# Reading a Minibinder Interface, Substitution by Substitution

The target is the tRNA (guanine-N(1)-)-methyltransferase C-terminal domain-containing protein from unclassified Myxococcales.

Target sequence: MSPTYLALVHHPVLDREGDDVTTSVTNLDVHDIARSSRTYGLRGYFVVNPIEAQHPVVQKIIDHWSTGAGVKRFPERTEAIALVQTSLSIEDAVAHIEQREGQAPRLVATSAKGGADRSSYAEERARLHSETRPTLLLFGTGHGLSPSVLEACEVILAPIEGSSEFNHLSVRAAVAITLDRLFGTSRSSDNPI

Starting minibinder, 63 residues: QEYPPFTEEEDEENIKFMRELMRLLPEYLKPEVVRESARYYGVSPEVERRILEIAEEIRRERQ

A model of the two together, with the target as the first chain:
Amino acid sequence: MSPTYLALVHHPVLDREGDDVTTSVTNLDVHDIARSSRTYGLRGYFVVNPIEAQHPVVQKIIDHWSTGAGVKRFPERTEAIALVQTSLSIEDAVAHIEQREGQAPRLVATSAKGGADRSSYAEERARLHSETRPTLLLFGTGHGLSPSVLEACEVILAPIEGSSEFNHLSVRAAVAITLDRLFGTSRSSDNPI
Amino acid sequence: QEYPPFTEEEDEENIKFMRELMRLLPEYLKPEVVRESARYYGVSPEVERRILEIAEEIRRERQ
Repeated sequence: MSPTYLALVHHPVLDREGDDVTTSVTNLDVHDIARSSRTYGLRGYFVVNPIEAQHPVVQKIIDHWSTGAGVKRFPERTEAIALVQTSLSIEDAVAHIEQREGQAPRLVATSAKGGADRSSYAEERARLHSETRPTLLLFGTGHGLSPSVLEACEVILAPIEGSSEFNHLSVRAAVAITLDRLFGTSRSSDNPI
Repeated sequence: QEYPPFTEEEDEENIKFMRELMRLLPEYLKPEVVRESARYYGVSPEVERRILEIAEEIRRERQ
């Protein structure tokens, strides 16, 4: 099983016009993605933002839920938030993983847009099961990861598609669905009646 | 699992936490961000209103 990490990328991501932007850290993204990451056995969750002044915001969220009211009220959230760390760039997150795991990770991107060189979730799930090299899953805020990030990835996963033409999942939902497809177990086959 | 309401001391901790976020990042001054956070943390409507008032005070100080 590949040691797997997640990066929530705030830069470079696209705005509505397709230009590179930096987005702001939100409470919901920090918490919900941490809970999803913990649920599926990820080894770490990077909040990637080049604006150093936003890193204390992430740290305050971590501290609030690791001590005081958060600890006593929501011990499971404290356990999840322990996965969270900040990074100035994807490259810094890669360096951290290499130091911790002994190898640089494979970069696996997600995108709402299809393309010729997209991998299926079934293919990537099989690879993650058999691979010992670390993996860093990249999720973009805003209107998605910039083309420069996608070009650096070894794998780009196929878009998450429902039964309709509507394809506007929040990043928190995209993370939860992706992690379930890659690491989840089906329970429907356990009920033969 | 259901969680009990926050105590008065816990409410003050949550208010202080939100004030600290607002001073670090102006995005947290936006009413929609305050309401989203308050819902996620499960603070009372009274505490949410107090946090919104603090955000308004800080916005006025920065103008």

Nothing here was measured in a laboratory: the structures are computed, and every effect on binding is a model's prediction.

## Across both helices and their loops

Introduced into the starting design, M18K produces a predicted loss in binding to the target. Met18 sits on the binder's helix 1, where it only grazes the target's Asn27. With Lys18 the model no longer settles on a confident placement, so there are no new contacts to read. A charged side chain may simply suit this spot less well than a nonpolar one. The working design keeps Met18.

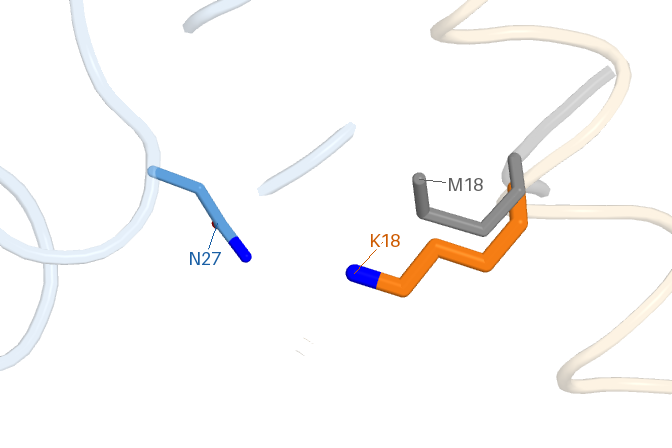
Close-up of M18K beside the target's Asn27, with the old side chain in gray, the new one in orange and the target in blue. Here and below, any dashes link polar atoms that lie close in one sampled model; some don't hold up in repeat predictions, and the text doesn't count them.

There is reason to expect that T7W + E10F + Y40E makes binding to the target weaker, according to the model. In the working design, Thr7 lightly touches the target's Arg73, while Glu10 packs against Ala69 and forms a salt bridge with Arg73. On helix 2, Tyr40 packs on the target's Leu28, His31 and Arg77 and hydrogen-bonds to Asp32 and Arg35. The variant's pose is uncertain. Glu40 would bring negative charge near Asp32, a plausible problem, but the three changes cannot be separated. None is kept.

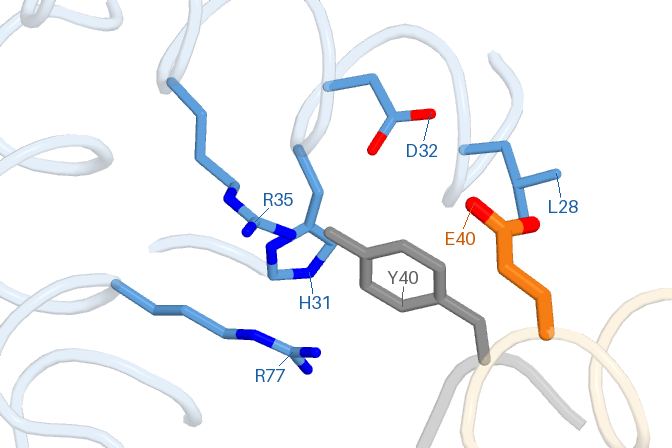
Close-up of Y40E, laid onto the earlier design's pose, near the target's Leu28, His31, Asp32, Arg35 and Arg77.

The F6E + L25Y + Y41V design shows reduced binding to the target in the prediction. Before the change, Phe6 in the N-terminal loop packs on the target's Arg73 and Phe74, and Leu25, just after helix 1, rests on Gln54 and Val57. Tyr41 on helix 2 packs on Asn27, His31 and Trp65 and hydrogen-bonds to His31. Valine cannot make that side-chain hydrogen bond, which may contribute, though the trio hides each share. No reliable pose replaces the old one, and the working design stands.

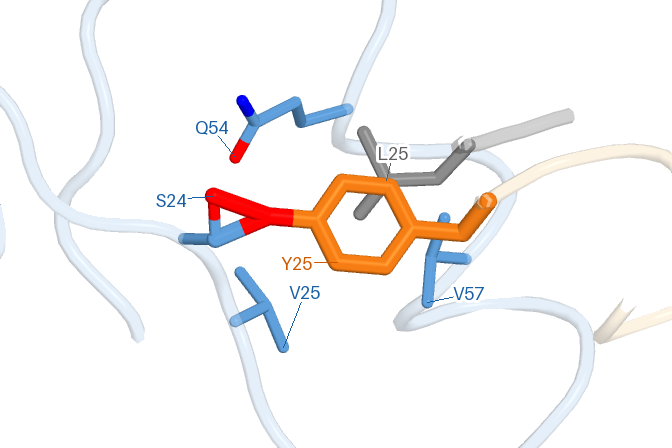
Close-up of L25Y near the target's Ser24, Val25, Gln54 and Val57.

Introduced into the working design, E13R + L21K + E36D produces a loss in predicted binding to the target. The side chain of Glu13 hydrogen-bonds to the backbone of the target's Ala69, Leu21 packs on Val57 and Lys60, and Glu36 on helix 2 packs on the target's Leu28. The model gives no dependable view of the replacements. Lys21 would place positive charge near the target's Lys60, a likely source of repulsion, but its effect was not isolated. All three original residues stay.

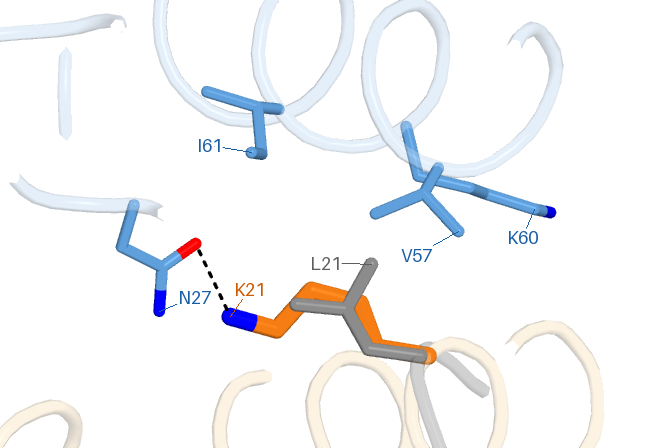
Close-up of L21K near the target's Asn27, Val57, Lys60 and Ile61.

## The N-terminal loop and the Lys60 side

There is reason to expect that F6L makes binding to the target neither stronger nor weaker, on the model's estimate. Phe6 packs on the target's Arg73 and Phe74; Leu6 keeps Arg73 but loses Phe74, as might be expected of a smaller side chain. Elsewhere, Tyr41 gains a hydrogen bond to Asn27 while Tyr40 loses one to Arg35. These shifts roughly offset one another, and Phe6 remains in the working design.

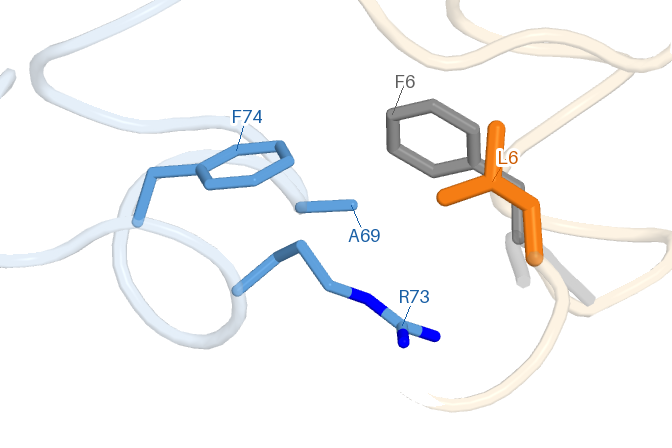
Close-up of F6L near the target's Ala69, Arg73 and Phe74.

The T7I + E20Q + L25K design shows reduced predicted binding to the target. Thr7 makes only slight contact with the target's Arg73. Glu20 on helix 1 packs on Lys60 and forms a salt bridge with it, and Leu25 packs on Gln54 and Val57. Glutamine is uncharged, so it cannot maintain the salt bridge, one possible part of the loss. The new arrangement is not predicted with confidence, and the changes are dropped together.

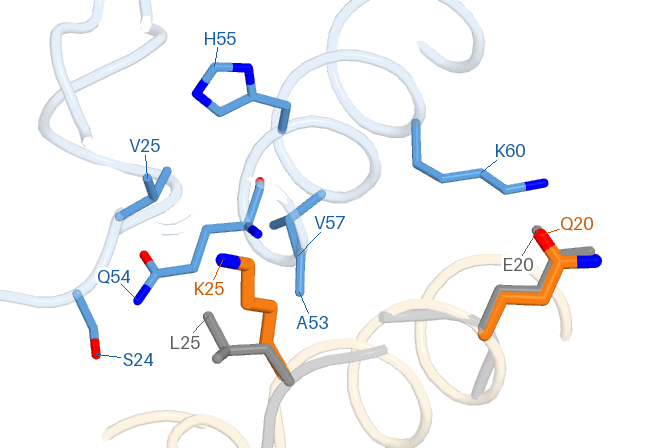
Close-up of L25K and E20Q, laid onto the earlier design's pose, near the target's Gln54, Val57 and Lys60.

## Helix 1 and Tyr41 around His64

Introduced into the working design, E10Q + F17Y + L24Y produces a predicted loss in binding to the target. Glu10 holds its salt bridge with the target's Arg73, Phe17 packs on Lys60, Ile61 and His64, and Leu24 packs on Pro56 and Val57. Both tyrosines add a polar hydroxyl where the old side chains make nonpolar contacts, which may be unfavorable. The pose is too uncertain to check this, and the working design does not change.

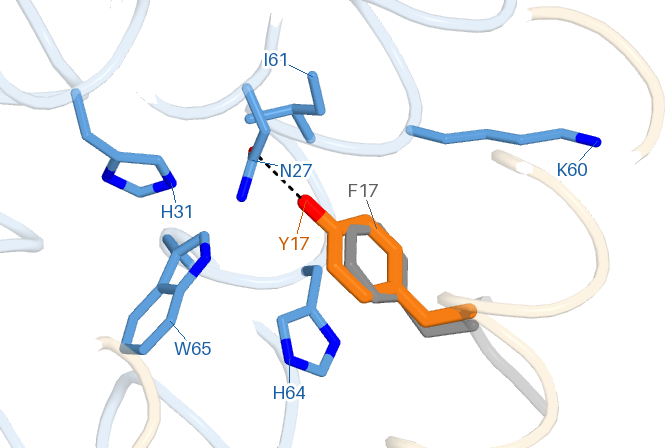
Close-up of F17Y near the target's Lys60, Ile61, His64 and Trp65.

There is reason to expect that Y41E makes binding to the target neither stronger nor weaker, as modelled. Tyr41 packs on the target's Asn27, His31 and Trp65 and hydrogen-bonds to His31. Glu41 instead hydrogen-bonds to Asn27 and His64 and packs on His64 and Trp65. Around it, Glu36 gains a salt bridge with the target's Arg172, but Asn14 loses its hydrogen bond to His64, and Leu21 and Leu24 give up contacts with Val57 and Pro56. One polar-capable side chain seems to stand in for another. Tyr41 is retained.

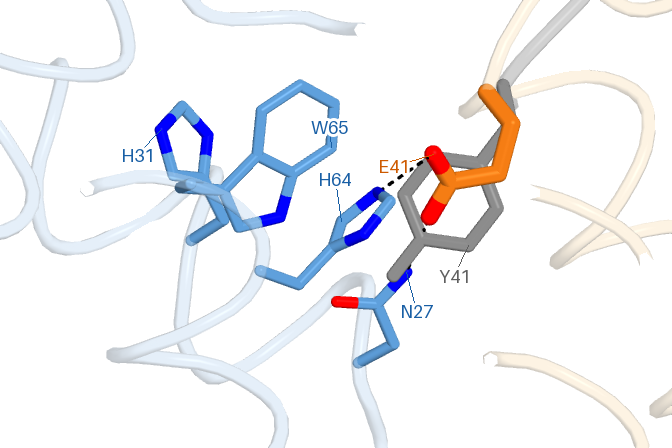
Close-up of Y41E near the target's Asn27, His31, His64 and Trp65.

The E10Q + F17R + Y41L design shows reduced binding to the target in the model. It removes Glu10's charge facing Arg73, Phe17's packing on Lys60, Ile61 and His64, and Tyr41's hydrogen bond to His31. Arg17 would sit close to the target's Lys60, where like charges should repel, though that is only one candidate among three. Again no trustworthy pose emerges, and the working design is left as it was.

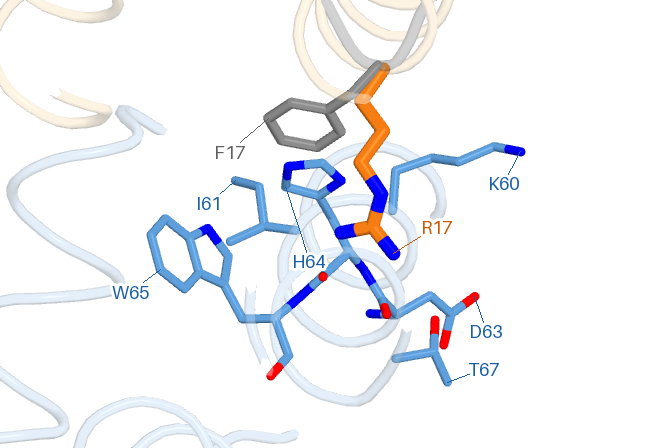
Close-up of F17R, laid onto the earlier design's pose, near the target's Lys60, Ile61, His64 and Trp65.

## The loop between the helices and the start of helix 2

Introduced into the working design, Y28F produces a gain in predicted binding to the target. Tyr28 lies in the loop between the helices. Its side chain hydrogen-bonds to the backbones of the target's Val25 and Asn27 and to the Asn27 side chain, while its ring packs on Asn27 and Val57. Phe28 keeps the packing and loses every one of those hydrogen bonds; Tyr41 gains one to Asn27. Perhaps the hydroxyl's bonds did not repay the cost of burying a polar group. Phe28 joins the working design.

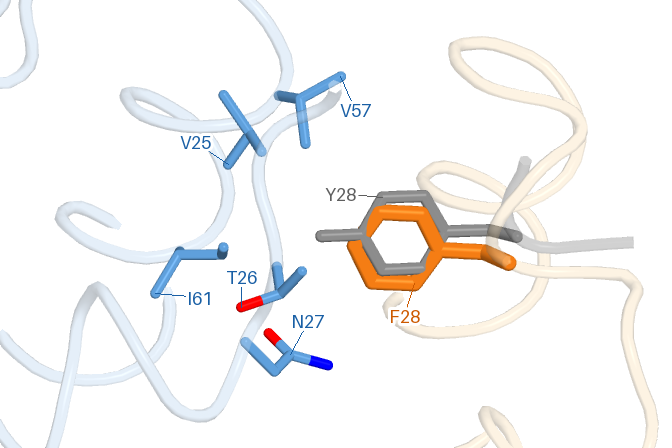
Close-up of Y28F near the target's Val25, Asn27 and Val57.

There is reason to expect that F28L makes binding to the target stronger, by the same kind of prediction. Phe28 packs on the target's Asn27 and Val57, whereas Leu28 only brushes Asn27. Leu21 now reaches Asn27, Leu25 reaches Val25, and Glu36 pairs with Arg172. Against that, Leu24 leaves Pro56, and Ser37 and Tyr41 lose hydrogen bonds to Asn27. This mixed ledger does not clearly explain the gain. Leu28 is carried forward.

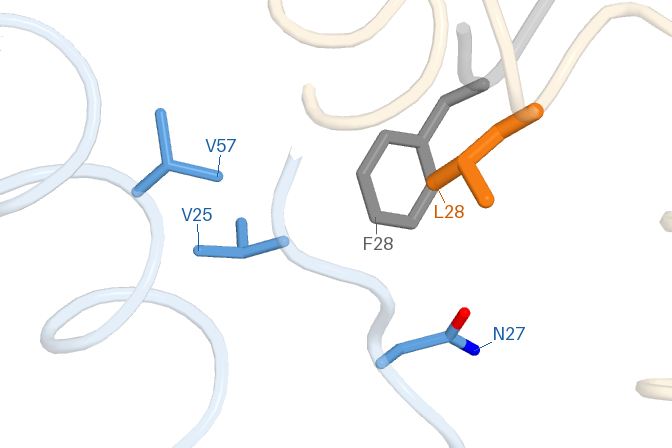
Close-up of F28L near the target's Val25, Asn27 and Val57.

The L28F + S37D + Y40L design shows improved predicted binding to the target. Phe28 returns and packs on the target's Val57. Ser37, which had only skimmed Asn27 and the target's Leu28, becomes Asp37, which packs on Asn27 and hydrogen-bonds to it. Tyr40 gives up its hydrogen bonds to Asp32 and Arg35; Leu40 packs on the target's Asn27, Leu28 and His31, and its backbone hydrogen-bonds to Arg77. Leu21 and Leu24 also regain contacts with Val57, Lys60 and Pro56, while Phe6 loses Phe74. Asp37's new polar contact with Asn27 is a plausible contributor, but credit belongs to the set. All three enter the working design.

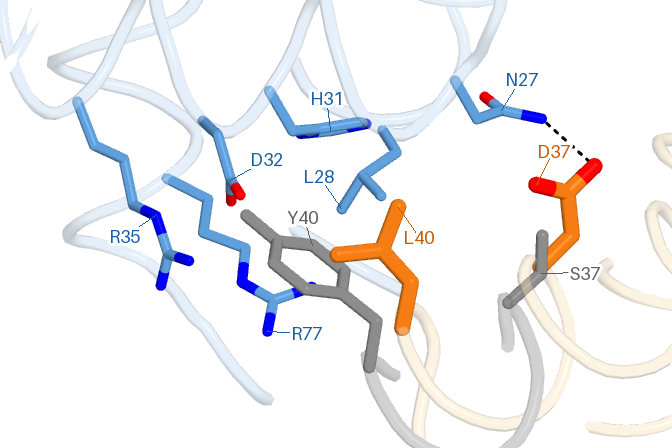
Close-up of Y40L and S37D near the target's Asn27, Leu28, His31, Asp32, Arg35 and Arg77.

## Helix 1, from Asn27 to Arg73

Introduced into the working design, M18F produces a predicted gain in binding to the target. Met18 now has no steady contact with the target, and Phe18 makes only a light one with Asn27. A larger aromatic side chain may cover slightly more of the surface, but so faint a contact does not fully account for the result. Phe18 is kept.

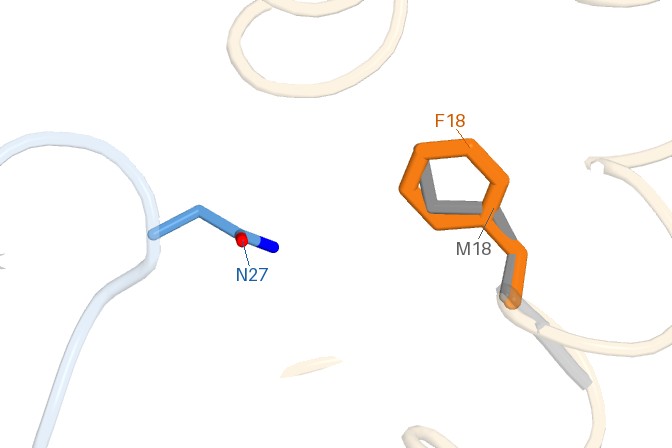
Close-up of M18F near the target's Asn27.

There is reason to expect that E10Q makes binding to the target neither stronger nor weaker, in the model's view. Glu10 packs on the target's Ala69 and forms a salt bridge with Arg73; Gln10 keeps the packing but, being uncharged, loses the salt bridge. Nearby, Tyr3 gains packing on Glu76, and the backbone hydrogen bond to Arg73 passes from Pro5 to Pro4. The local rearrangement may compensate. Glu10 stays.

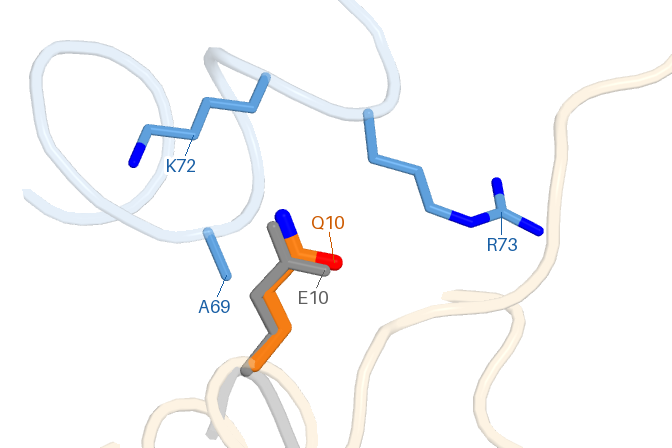
Close-up of E10Q near the target's Ala69, Lys72 and Arg73.

The E10D design shows unchanged predicted binding to the target. Asp10 still packs on the target's Ala69, but its salt bridge is with Lys72 instead of Arg73. Tyr3 loses Phe74, and Pro5 loses its backbone hydrogen bond to Arg73. Aspartate retains the negative charge, so exchanging one positive partner for another is a reasonable explanation. The working design again keeps Glu10.

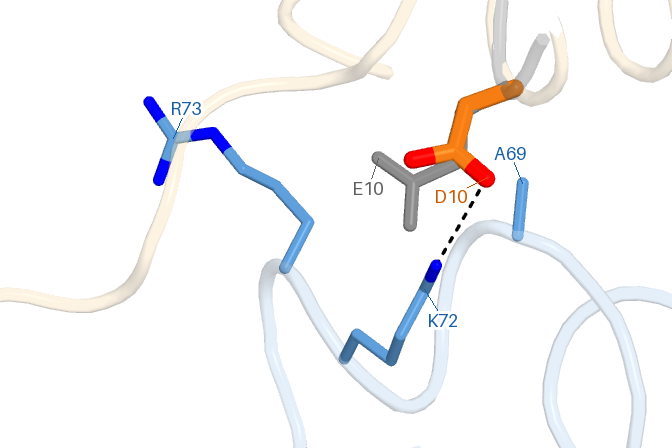
Close-up of E10D near the target's Ala69, Lys72 and Arg73.

## The loops flanking helix 1, and Asp37

Introduced into the working design, F6Y + R23Y + L25S produces a gain in binding to the target, as predicted. Tyr6 packs on the target's Ala69 and Arg73 just as Phe6 did. Position 23 has no steady target contact before or after. Leu25 trades its packing on Gln54 and Val57 for Ser25's hydrogen bond to Gln54, a sensible pairing of polar groups. The contacts do not show which change matters most, so the three are carried forward as a group.

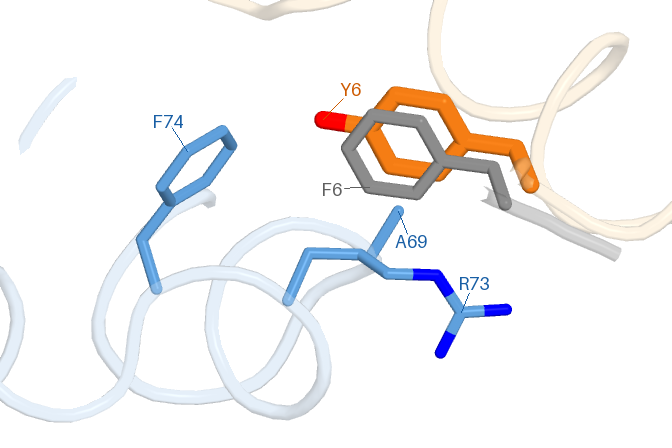
Close-up of F6Y near the target's Ala69, Arg73 and Phe74.

There is reason to expect that D37M makes binding to the target much weaker, according to the prediction. Asp37 packs on the target's Asn27 and hydrogen-bonds to it. Methionine's nonpolar side chain cannot replace that hydrogen bond, a likely part of the large loss, and the model finds no confident pose for the variant. Asp37 remains.

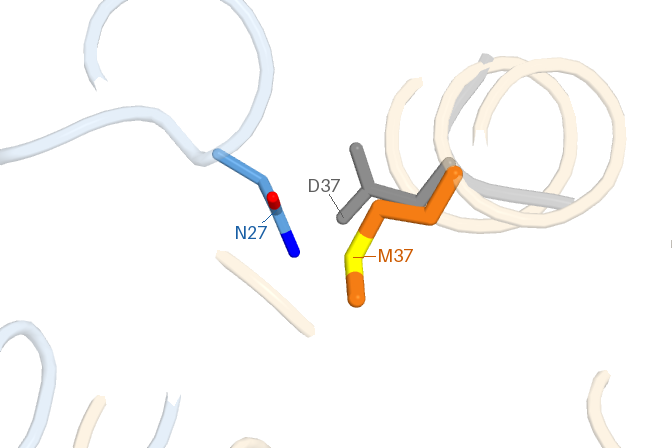
Close-up of D37M near the target's Asn27.

## The complete interface

The overall best is therefore the working design that carries F6Y + M18F + R23Y + L25S + Y28F + S37D + Y40L relative to the start. Its predicted binding is far better than the starting design's, with a confidently modelled interface.

Final minibinder sequence: QEYPPYTEEEDEENIKFFRELMYLSPEFLKPEVVREDARLYGVSPEVERRILEIAEEIRRERQ

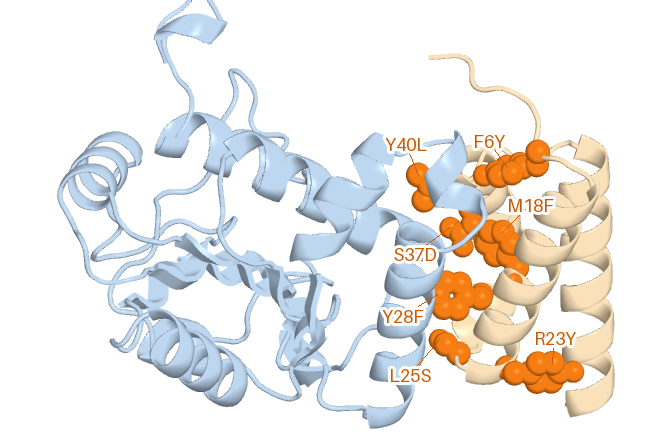
The whole final complex, with the target in pale blue, the binder in pale orange and the side chains that differ from the start as orange spheres.

## What this target wants from a binder

The predictions favor a nonpolar stripe along helix 1: Phe17 over the target's Lys60, Ile61 and His64, with Leu21 and Leu24 over Val57 and its neighbors. Polar or charged replacements there appear only in losing combinations, so the warning against them is reasonable but unproven. Glu20 suits Lys60 by charge, with the same caveat. Position 18 is clearer, because both substitutions were made alone: phenylalanine is favored and lysine is not.

Around the target's Asn27, Asp37 is the position to protect, since its replacement by methionine alone is predicted to be very costly. At position 28, phenylalanine and leucine are each favored over the original tyrosine, though the choice between them is unsettled. Leu40 belongs to a winning set. Position 41 tolerates tyrosine or glutamate, while valine and leucine occur only in losing sets.

Near Arg73, position 10 is forgiving: glutamate, glutamine and aspartate come out about equal. Position 6 accepts phenylalanine or leucine, and tyrosine within a winning set; glutamate appears only in a losing one. At position 25, serine belongs to a winning set, and tyrosine and lysine to losing ones.

The predictions therefore favor matching nonpolar surface with nonpolar side chains, giving Asn27 a polar partner, and avoiding positive charge near Lys60. They also advise against judging a substitution by its count of hydrogen bonds, since Y28F loses several and is still predicted to bind better.